# Reading a minibinder interface on a response regulator

The target is a response regulator, possibly just one domain of it: MTYTMLIVDDSRVSRLMIRTLVATQRPHWHFLEASNTQEAIDHAIRESIQLAAMDLNTSSIDGFEAARQLHALQDDTKIVLLTANVEQSVRERAQHAQLHFIGKPVTEQTVADMLAIAEG

The starting design is a 72-residue minibinder: MVEVLSRGFKEFIEEHITDPEERREFGREFAREFIKEYGLSREEAKEFLRILAEINKGNRTLYELFLELARQ

The two are predicted to dock like this:
Amino acid sequence: MTYTMLIVDDSRVSRLMIRTLVATQRPHWHFLEASNTQEAIDHAIRESIQLAAMDLNTSSIDGFEAARQLHALQDDTKIVLLTANVEQSVRERAQHAQLHFIGKPVTEQTVADMLAIAEG
Amino acid sequence: MVEVLSRGFKEFIEEHITDPEERREFGREFAREFIKEYGLSREEAKEFLRILAEINKGNRTLYELFLELARQ
């Protein structure tokens, strides 16, 4: 099954690291990249997205708001919030918003978890 | 993991960035982000430096950047 994954992070290097690790396990998936919420929403207007990984640790992106806007356009997209901040309040907020929450750094195991979410 | 990311970095540079100054800037960004997010073992640092040196033709600035970041 070929999926489209959206990677939302304001660091082009971080996006390349995530894309590279995912592509190693799913070489035929398509990848879209956004450096901010508007770019992410622009992609969602034009393309069907199966998995979105959104970094919470940037000043350019409010990941909870970006997820809300993306689901307003495509409610079946699986959204994973990526963060180094594992505080209980952030975890609880993600659960209330019905979003998946995965800690950074992104590793091969983290990628396996994201793929299970997307393909499950 | 370091090997996969280093290969992806090399492929991206070779396909998308031909300007030597832009390659040096991207290499500095990669080193900074990789050390910040993942840390480097001694062997991983050697492999990373080898790939960067090949791409940047022995650019001394990348070596100095690595040494500075590794001390953090």
């Amino acid at each position: 099954m070929t999926y489209t994954m959206l990677i939302v992070d304001d660091s082009r290097v971080s996006r390349l690291m995530i894309r590279t690790l995912v592509a190693t396990q799913r070489p035929h998936w398509h990848f879209l990249e956004a450096s901010n919420t508007q770019e992410a929403i622009d992609h969602a207007i034009r393309e069907s997205i199966q998995l979105a990984a959104m970094d919470l640790n940037t000043s350019s992106i409010d990941g909870f708001e970006a997820a809300r806007q993306l689901h307003a356009l495509q409610d079946d997209t699986k959204i994973v919030l990526l963060t180094a901040n594992v505080e209980q309040s952030v975890r609880e907020r993600a659960q209330h918003a019905q979003l998946h929450f995965i800690g950074k750094p992104v590793t091969e195991q983290t990628v396996a978890d994201m793929l299970a979410i997307a393909e499950g | 993991m370091v090997e996969v990311l280093s290969r992806g970095f090399k492929e991206f540079i070779e396909e998308h960035i031909t300007d030597p100054e832009e390659r040096r800037e991207f290499g500095r960004e990669f080193a900074r982000e990789f050390i910040k997010e993942y840390g480097l073992s001694r062997e991983e640092a050697k492999e990373f430096l080898r790939i960067l040196a090949e791409i940047n033709k022995g650019n001394r600035t990348l070596y100095e950047l690595f040494l500075e970041l590794a001390r953090q």

The site centers on a helical stretch of the target carrying Arg12, Val13, Leu16, Met17, Thr20, Leu21 and Thr24, next to a loop running from Lys104 to Thr107. The binder meets it mainly with its first two helices. Binder Met1, Leu5, Phe12, Phe26, Phe30 and Phe34 rest on the target's helical surface, Tyr38 reaches the loop, and Glu29 and Glu37 pair with target Arg12 and Lys104, respectively.

All structures and effects on binding here are computed predictions, not measurements. Each candidate makes substitutions in the parent sequence, meaning the best binder so far, and is compared with it.

## 1. V4F, F12Y and F26Y

Here V4F, F12Y and F26Y together lower predicted binding sharply. In the parent, binder Phe12 lies against target Leu16, Phe26 covers target Arg12, Val13 and Leu16, and Val4 only grazes the site. The candidate has no reliable docked structure. New hydroxyls may suit this largely nonpolar patch poorly, or Phe4 may be too bulky; the effects cannot be separated.

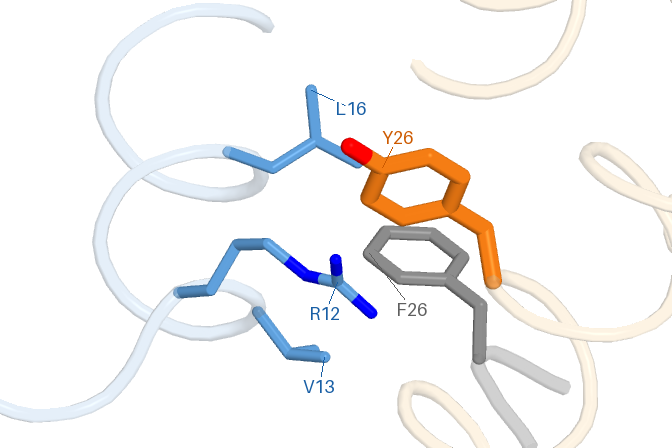
F26Y beside target Arg12, Val13 and Leu16, with the old side chain in gray, the new one in orange and target residues in blue. Throughout, dashed lines are the polar contacts of just the one model drawn; a bond that most other predictions lack is treated as absent in the text.

## 2. L5G, F26L, E37R and Y38Q

Binding under L5G, F26L, E37R and Y38Q is predicted to be severely impaired. No dependable complex emerges, but much is given up. Glycine removes the side chain lying across target Met17, Thr20 and Leu21, two aromatic rings disappear, and arginine puts a positive charge where the binder paired with target Lys104. Any of these could contribute.

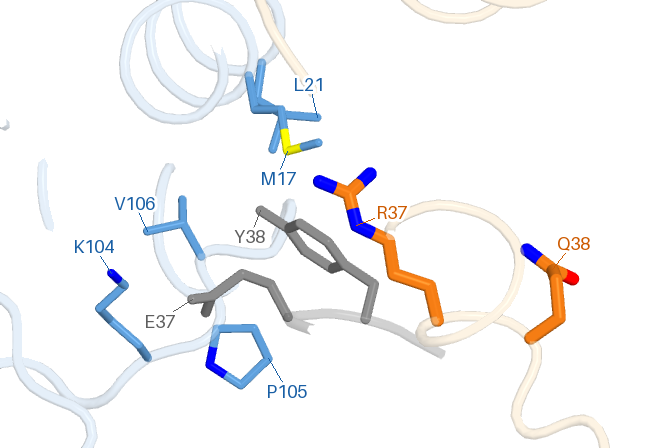
Y38Q and E37R overlaid on the parent's pose, with target Met17, Leu21, Lys104, Pro105 and Val106.

## 3. V4I, L5F, G8E and N59S

The binder with V4I, L5F, G8E and N59S is a much weaker predicted hit than the parent sequence. Its placement is uncertain. Phenylalanine might crowd the spot binder Leu5 fills, and glutamate adds bulk and charge where Gly8 skims target Thr20. Binder Asn59, in a loop, has no stable target contact to lose.

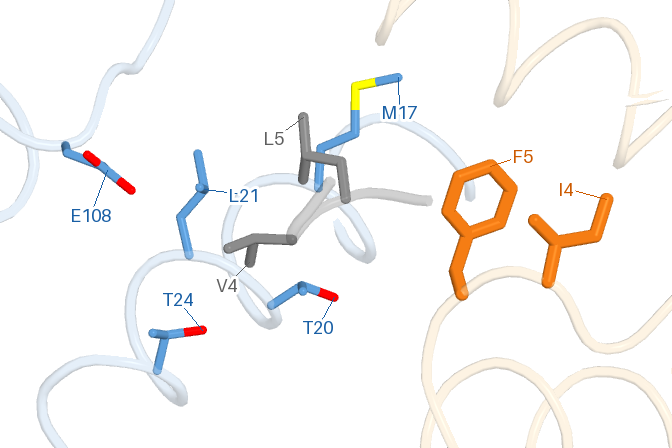
L5F and V4I overlaid on the parent's pose, near target Met17, Thr20, Leu21 and Thr24.

## 4. V4I

With V4I alone, the binder is likely far looser than the parent sequence. Binder Val4 only brushes target Thr20, Leu21 and Thr24, yet one extra methylene leaves no trustworthy binding mode. The contacts do not explain this. It also means the previous candidate's loss cannot simply be blamed on its more drastic substitutions.

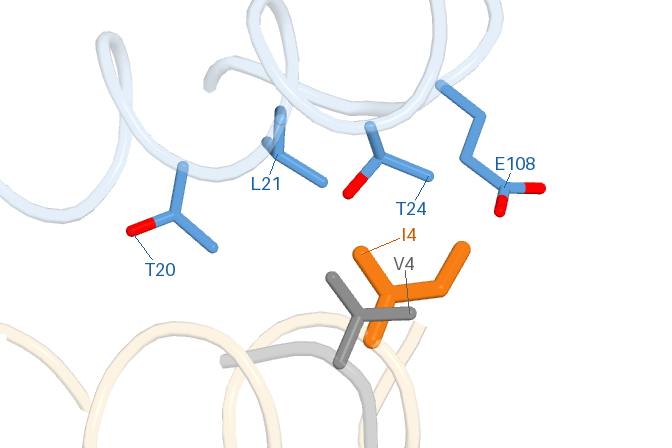
V4I near target Thr20, Leu21, Thr24 and Glu108.

## 5. F9S

When introduced into this binder, F9S is expected to impair binding greatly. Phe9, in the first helix, makes only glancing contact with target Leu16, but the serine version cannot be docked convincingly. The ring may matter more for holding the binder's helices together than for touching the target.

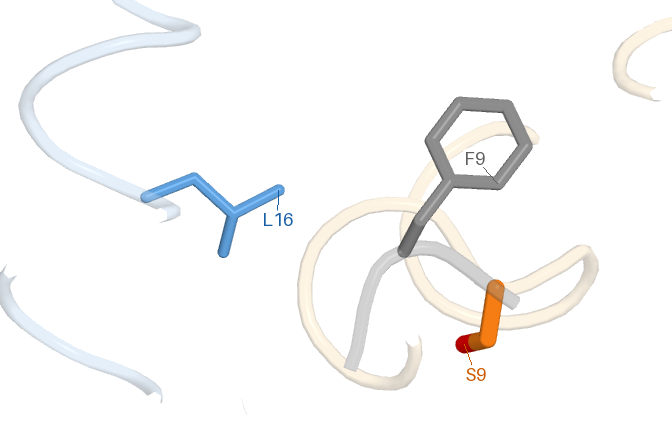
F9S overlaid on the parent's pose, beside target Leu16.

## 6. F26R, F34V and Y38F

Relative to the parent sequence, F26R, F34V and Y38F seem to leave predicted complex formation about unchanged. The binder sits differently, however. Arg26 and Val34 make no lasting target contact. Position 38 leaves target Met17, Pro105 and Val106, and instead lies on target Leu16 with a backbone hydrogen bond to target Arg12. This says little about what the original arrangement tolerates, and the parent stays.

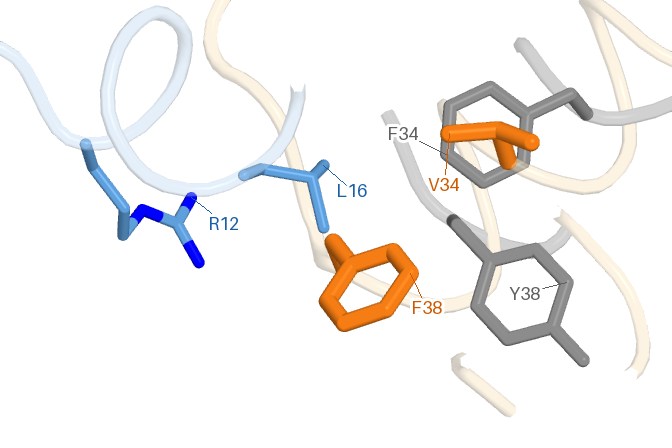
Y38F and F34V with target Arg12 and Leu16, the old binder superimposed on the new pose.

## 7. K36R

Here K36R lowers predicted binding steeply. Binder Lys36, in the second helix, has no consistent target contact, and arginine keeps its charge, yet the candidate finds no credible position on the target. The contacts offer no reason, though the starting complex may simply be fragile in prediction.

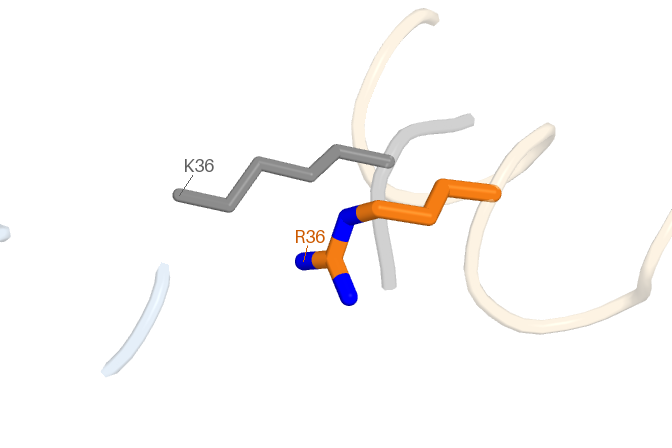
K36R overlaid on the parent's pose, with no target residue close enough to draw.

## 8. V4I, S6I, R60P and L69F

Binding under V4I, S6I, R60P and L69F is predicted to be greatly improved. Binder Ile4 now rests against target Thr24, which valine only brushed. Binder Glu37 gains contact with target Met17, while Phe34 largely withdraws from it. Ile6 in the first helix, and Pro60 and Phe69 in the fourth, have no stable target contacts.

Since V4I alone fares badly, the gain appears to need at least one of its companions, perhaps through a change in how the helices settle. All four are carried into the new parent sequence.

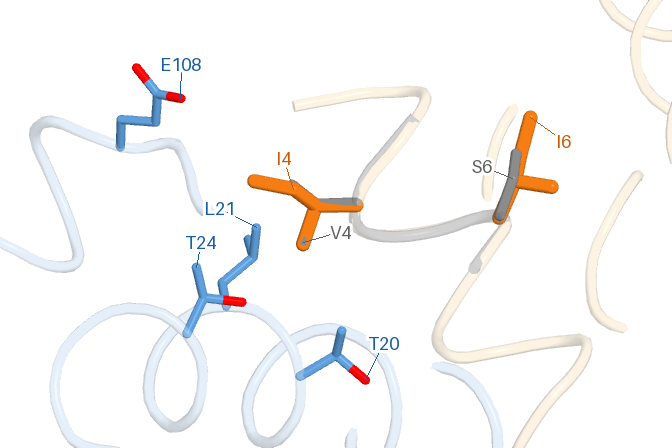
V4I and S6I, shown with target Thr20, Leu21, Thr24 and Glu108.

## 9. F26E

The binder with F26E is a far weaker predicted hit than the parent sequence. Glu26 forms a salt bridge with target Arg12, but the ring's packing against target Arg12, Val13 and Leu16 is gone, and binder Glu37 slips off target Pro105. An exposed ion pair apparently cannot replace that broad nonpolar cover.

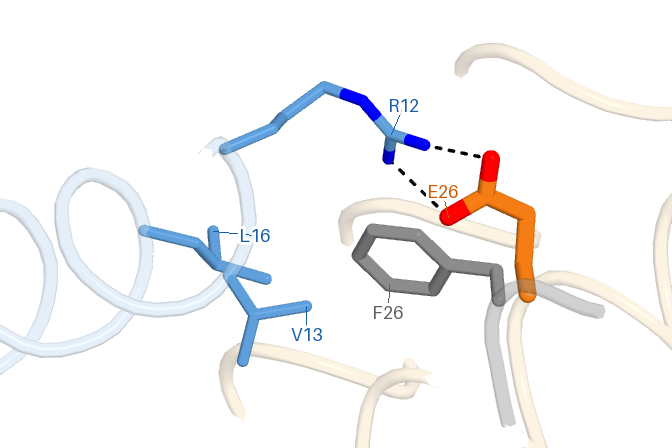
F26E facing target Arg12, Val13 and Leu16.

## 10. F34N

With F34N, the binder is likely much looser than the parent sequence. Binder Phe34 now only grazes target Met17, yet asparagine leaves the complex without a reliable structure. A small polar group may undermine the packing around the second helix. The earlier valine here is no clean comparison, because it came with other substitutions and a different pose.

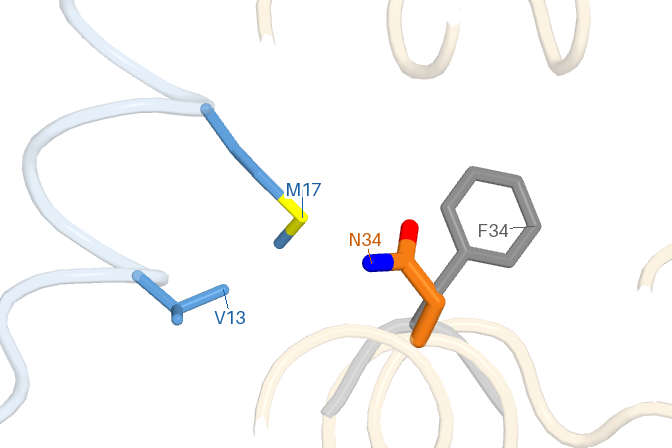
F34N overlaid on the parent's pose, near target Val13 and Met17.

## 11. I4N

When introduced into this binder, I4N has little effect on predicted binding. Isoleucine's packing against target Thr24 gives way to light contact with target Thr20 and Thr24. These threonines are partly polar, which may make a small amide acceptable. The Ile4 contact therefore looks dispensable in this background, though the parent keeps it.

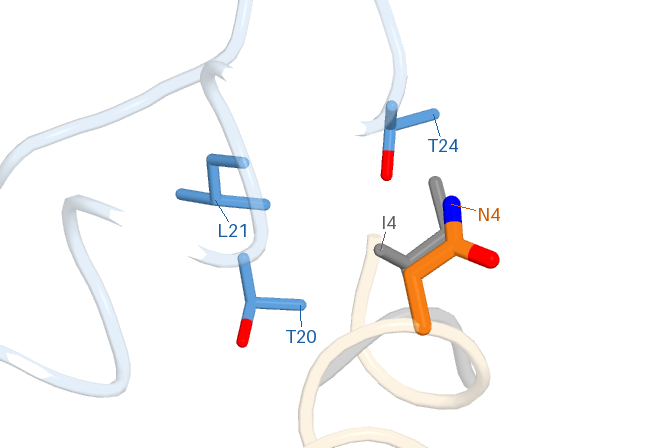
I4N beside target Thr20, Leu21 and Thr24.

## 12. Y38I

Relative to the parent sequence, Y38I seems to strongly disfavor complex formation in the prediction. Binder Tyr38 lies on target Pro105 and hydrogen-bonds to the backbone of target Val106. Isoleucine touches target Met17 and Val106 but has no hydroxyl to make that bond, and binder Glu37 also loses target Pro105. Tyrosine's combination of reach, flat surface and polar tip probably secures this end of the interface.

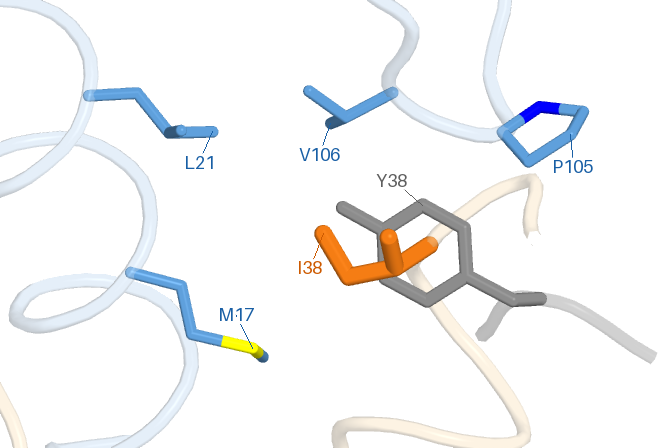
Y38I among target Met17, Leu21, Pro105 and Val106.

## 13. M1Q

Here M1Q lowers predicted binding substantially. At the binder's N-terminus, methionine touches target Leu21 and Thr107. Glutamine keeps Thr107 and adds contact with target Glu108, including a hydrogen bond to its backbone, but lets go of Leu21. Binder Glu37 also leaves target Met17. The new polar bond seems a poor trade for hydrophobic contact.

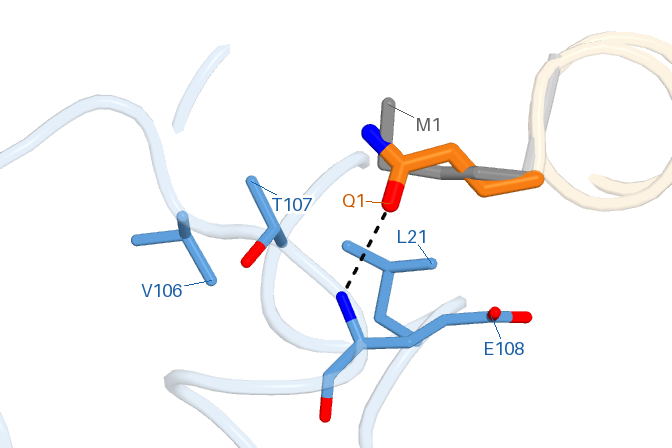
M1Q with target Leu21, Val106, Thr107 and Glu108.

## 14. I4Y

Binding under I4Y is predicted to be impaired. Tyrosine rests on target Thr24 just as isoleucine does, so the contacts do not account for the drop. Given that asparagine is tolerated in the same parent, size is a likelier problem than polarity.

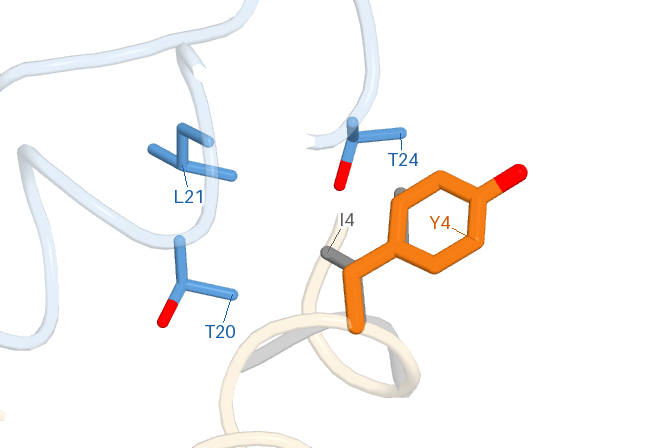
I4Y beside target Thr20, Leu21 and Thr24.

## 15. R7M, E29D and E37P

The binder with R7M, E29D and E37P is a much weaker predicted hit than the parent sequence. It has no well-defined complex. Aspartate shortens the side chain that pairs with target Arg12. Proline removes the salt bridge to target Lys104, replaces a residue touching target Met17 and Pro105, and may distort the binder's second helix. Binder Arg7 has no regular target partner. No single cause can be picked out.

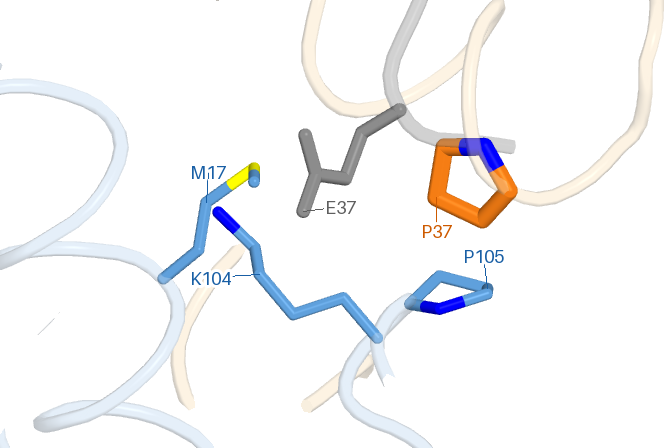
E37P overlaid on the parent's pose, near target Met17, Lys104 and Pro105.

## 16. F26D

With F26D, the binder is likely far looser than the parent sequence. Aspartate removes the ring from target Arg12, Val13 and Leu16, and no convincing docking remains. Both acids have now fared badly here, suggesting that nonpolar surface matters more at this position than matching the arginine's charge.

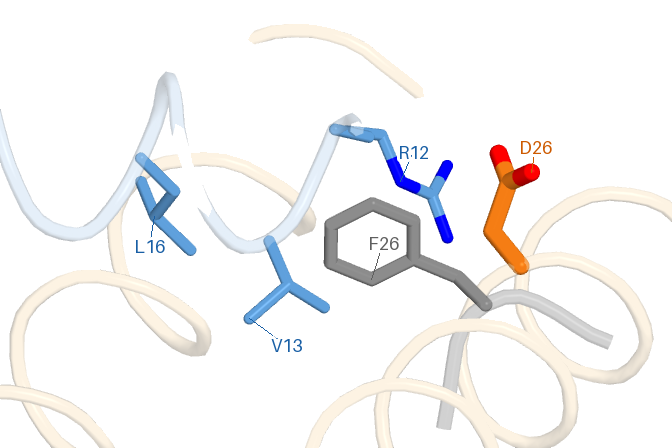
F26D facing target Arg12, Val13 and Leu16.

## 17. I4Q, G8W, F30I and E33L

When introduced together, I4Q, G8W, F30I and E33L are expected to impair binding severely. The new contacts cannot be read with confidence. Tryptophan may not fit where binder Gly8 passes target Leu16 and Thr20. The candidate also replaces Phe30, which covers target Val13 and Met17, along with Glu33 on target Val13 and Ile4 on target Thr24, so crowding is only one possibility.

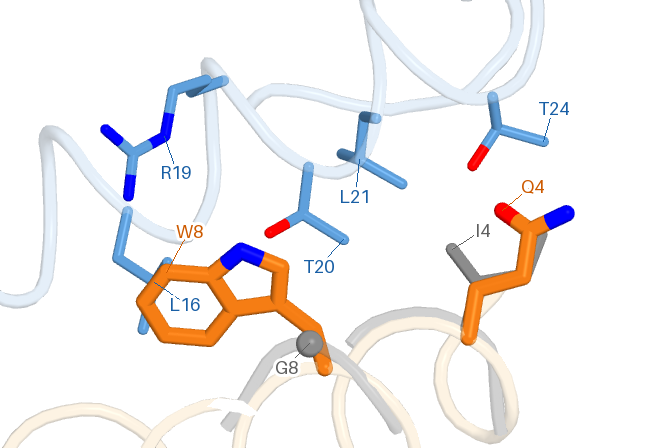
G8W and I4Q overlaid on the parent's pose, with target Leu16, Arg19, Thr20, Leu21 and Thr24.

## 18. H16N

Relative to the parent sequence, H16N seems to favor complex formation in the prediction. Neither histidine nor asparagine at this position in the binder's first helix holds a target contact. Elsewhere, binder Glu33 gains a hydrogen bond to target Ser11. The benefit is presumably indirect, perhaps a small shift in helix placement. H16N joins the parent sequence.

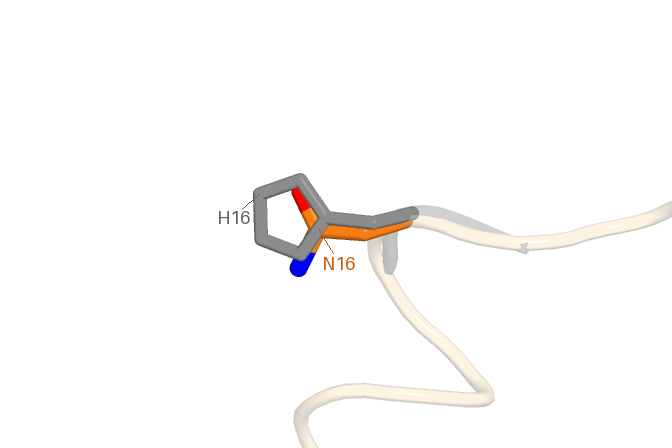
H16N, with no target residue near enough to draw.

## 19. I13V, R23M and L67K

Here I13V, R23M and L67K together raise predicted binding. They sit in the binder's first, second and fourth helices, and none has a stable target contact before or after. Binder Glu29 does add packing against target Val13 to its salt bridge with target Arg12. A subtle adjustment of the fold is plausible, but no one substitution can take the credit. All three are kept.

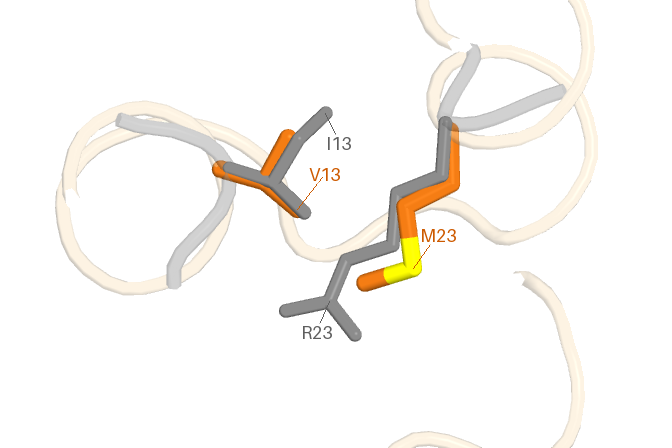
I13V and R23M, with no target residue near enough to draw.

## What the predictions favor

The best design overall is candidate 19: MVEILIRGFKEFVEENITDPEEMREFGREFAREFIKEYGLSREEAKEFLRILAEINKGNPTLYELFKEFARQ

It carries V4I, S6I, I13V, H16N, R23M, R60P, L67K and L69F. Its interface is modelled with confidence, and its predicted binding is far better than that of the starting design.

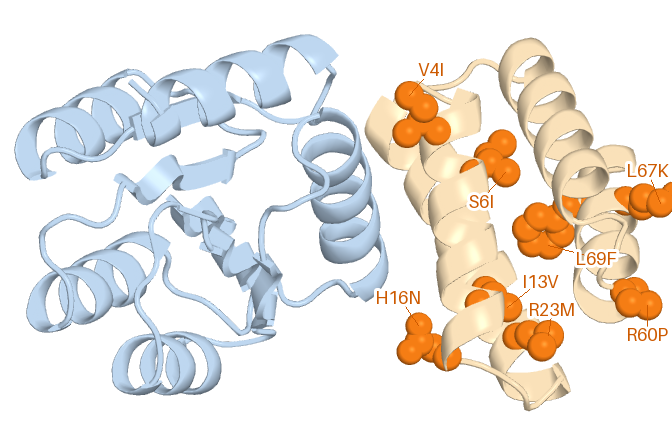
The whole final complex, with the target in pale blue, the binder in pale orange and side chains that differ from the start as orange spheres.

The predictions favor nonpolar cover along the target's helix. Binder Phe26 spans target Arg12, Val13 and Leu16, and Met1 reaches target Leu21; polar replacements made singly at either position cost heavily. Binder Leu5 on target Met17, Thr20 and Leu21, Phe12 on target Leu16, and Phe30 on target Val13 and Met17 complete this surface, though none is tested alone.

At the target's loop, they favor tyrosine at binder position 38, resting on target Met17 and Pro105 and bonding to the Val106 backbone. Glutamates line the edge: binder Glu29 pairs with target Arg12, Glu33 bonds to target Ser11, and Glu37 lies against target Pro105, although its salt bridge to target Lys104 is not part of the final interface.

The predictions argue against trading hydrophobic packing for a lone salt bridge or hydrogen bond, and against small polar replacements for binder Phe9 or Phe34, however little those rings touch the target. Binder position 4 accepts isoleucine or asparagine in the improved background, but does less well with tyrosine. Positions away from the target deserve attention too, since every predicted gain includes at least one substitution there and leaves the main interface side chains in place.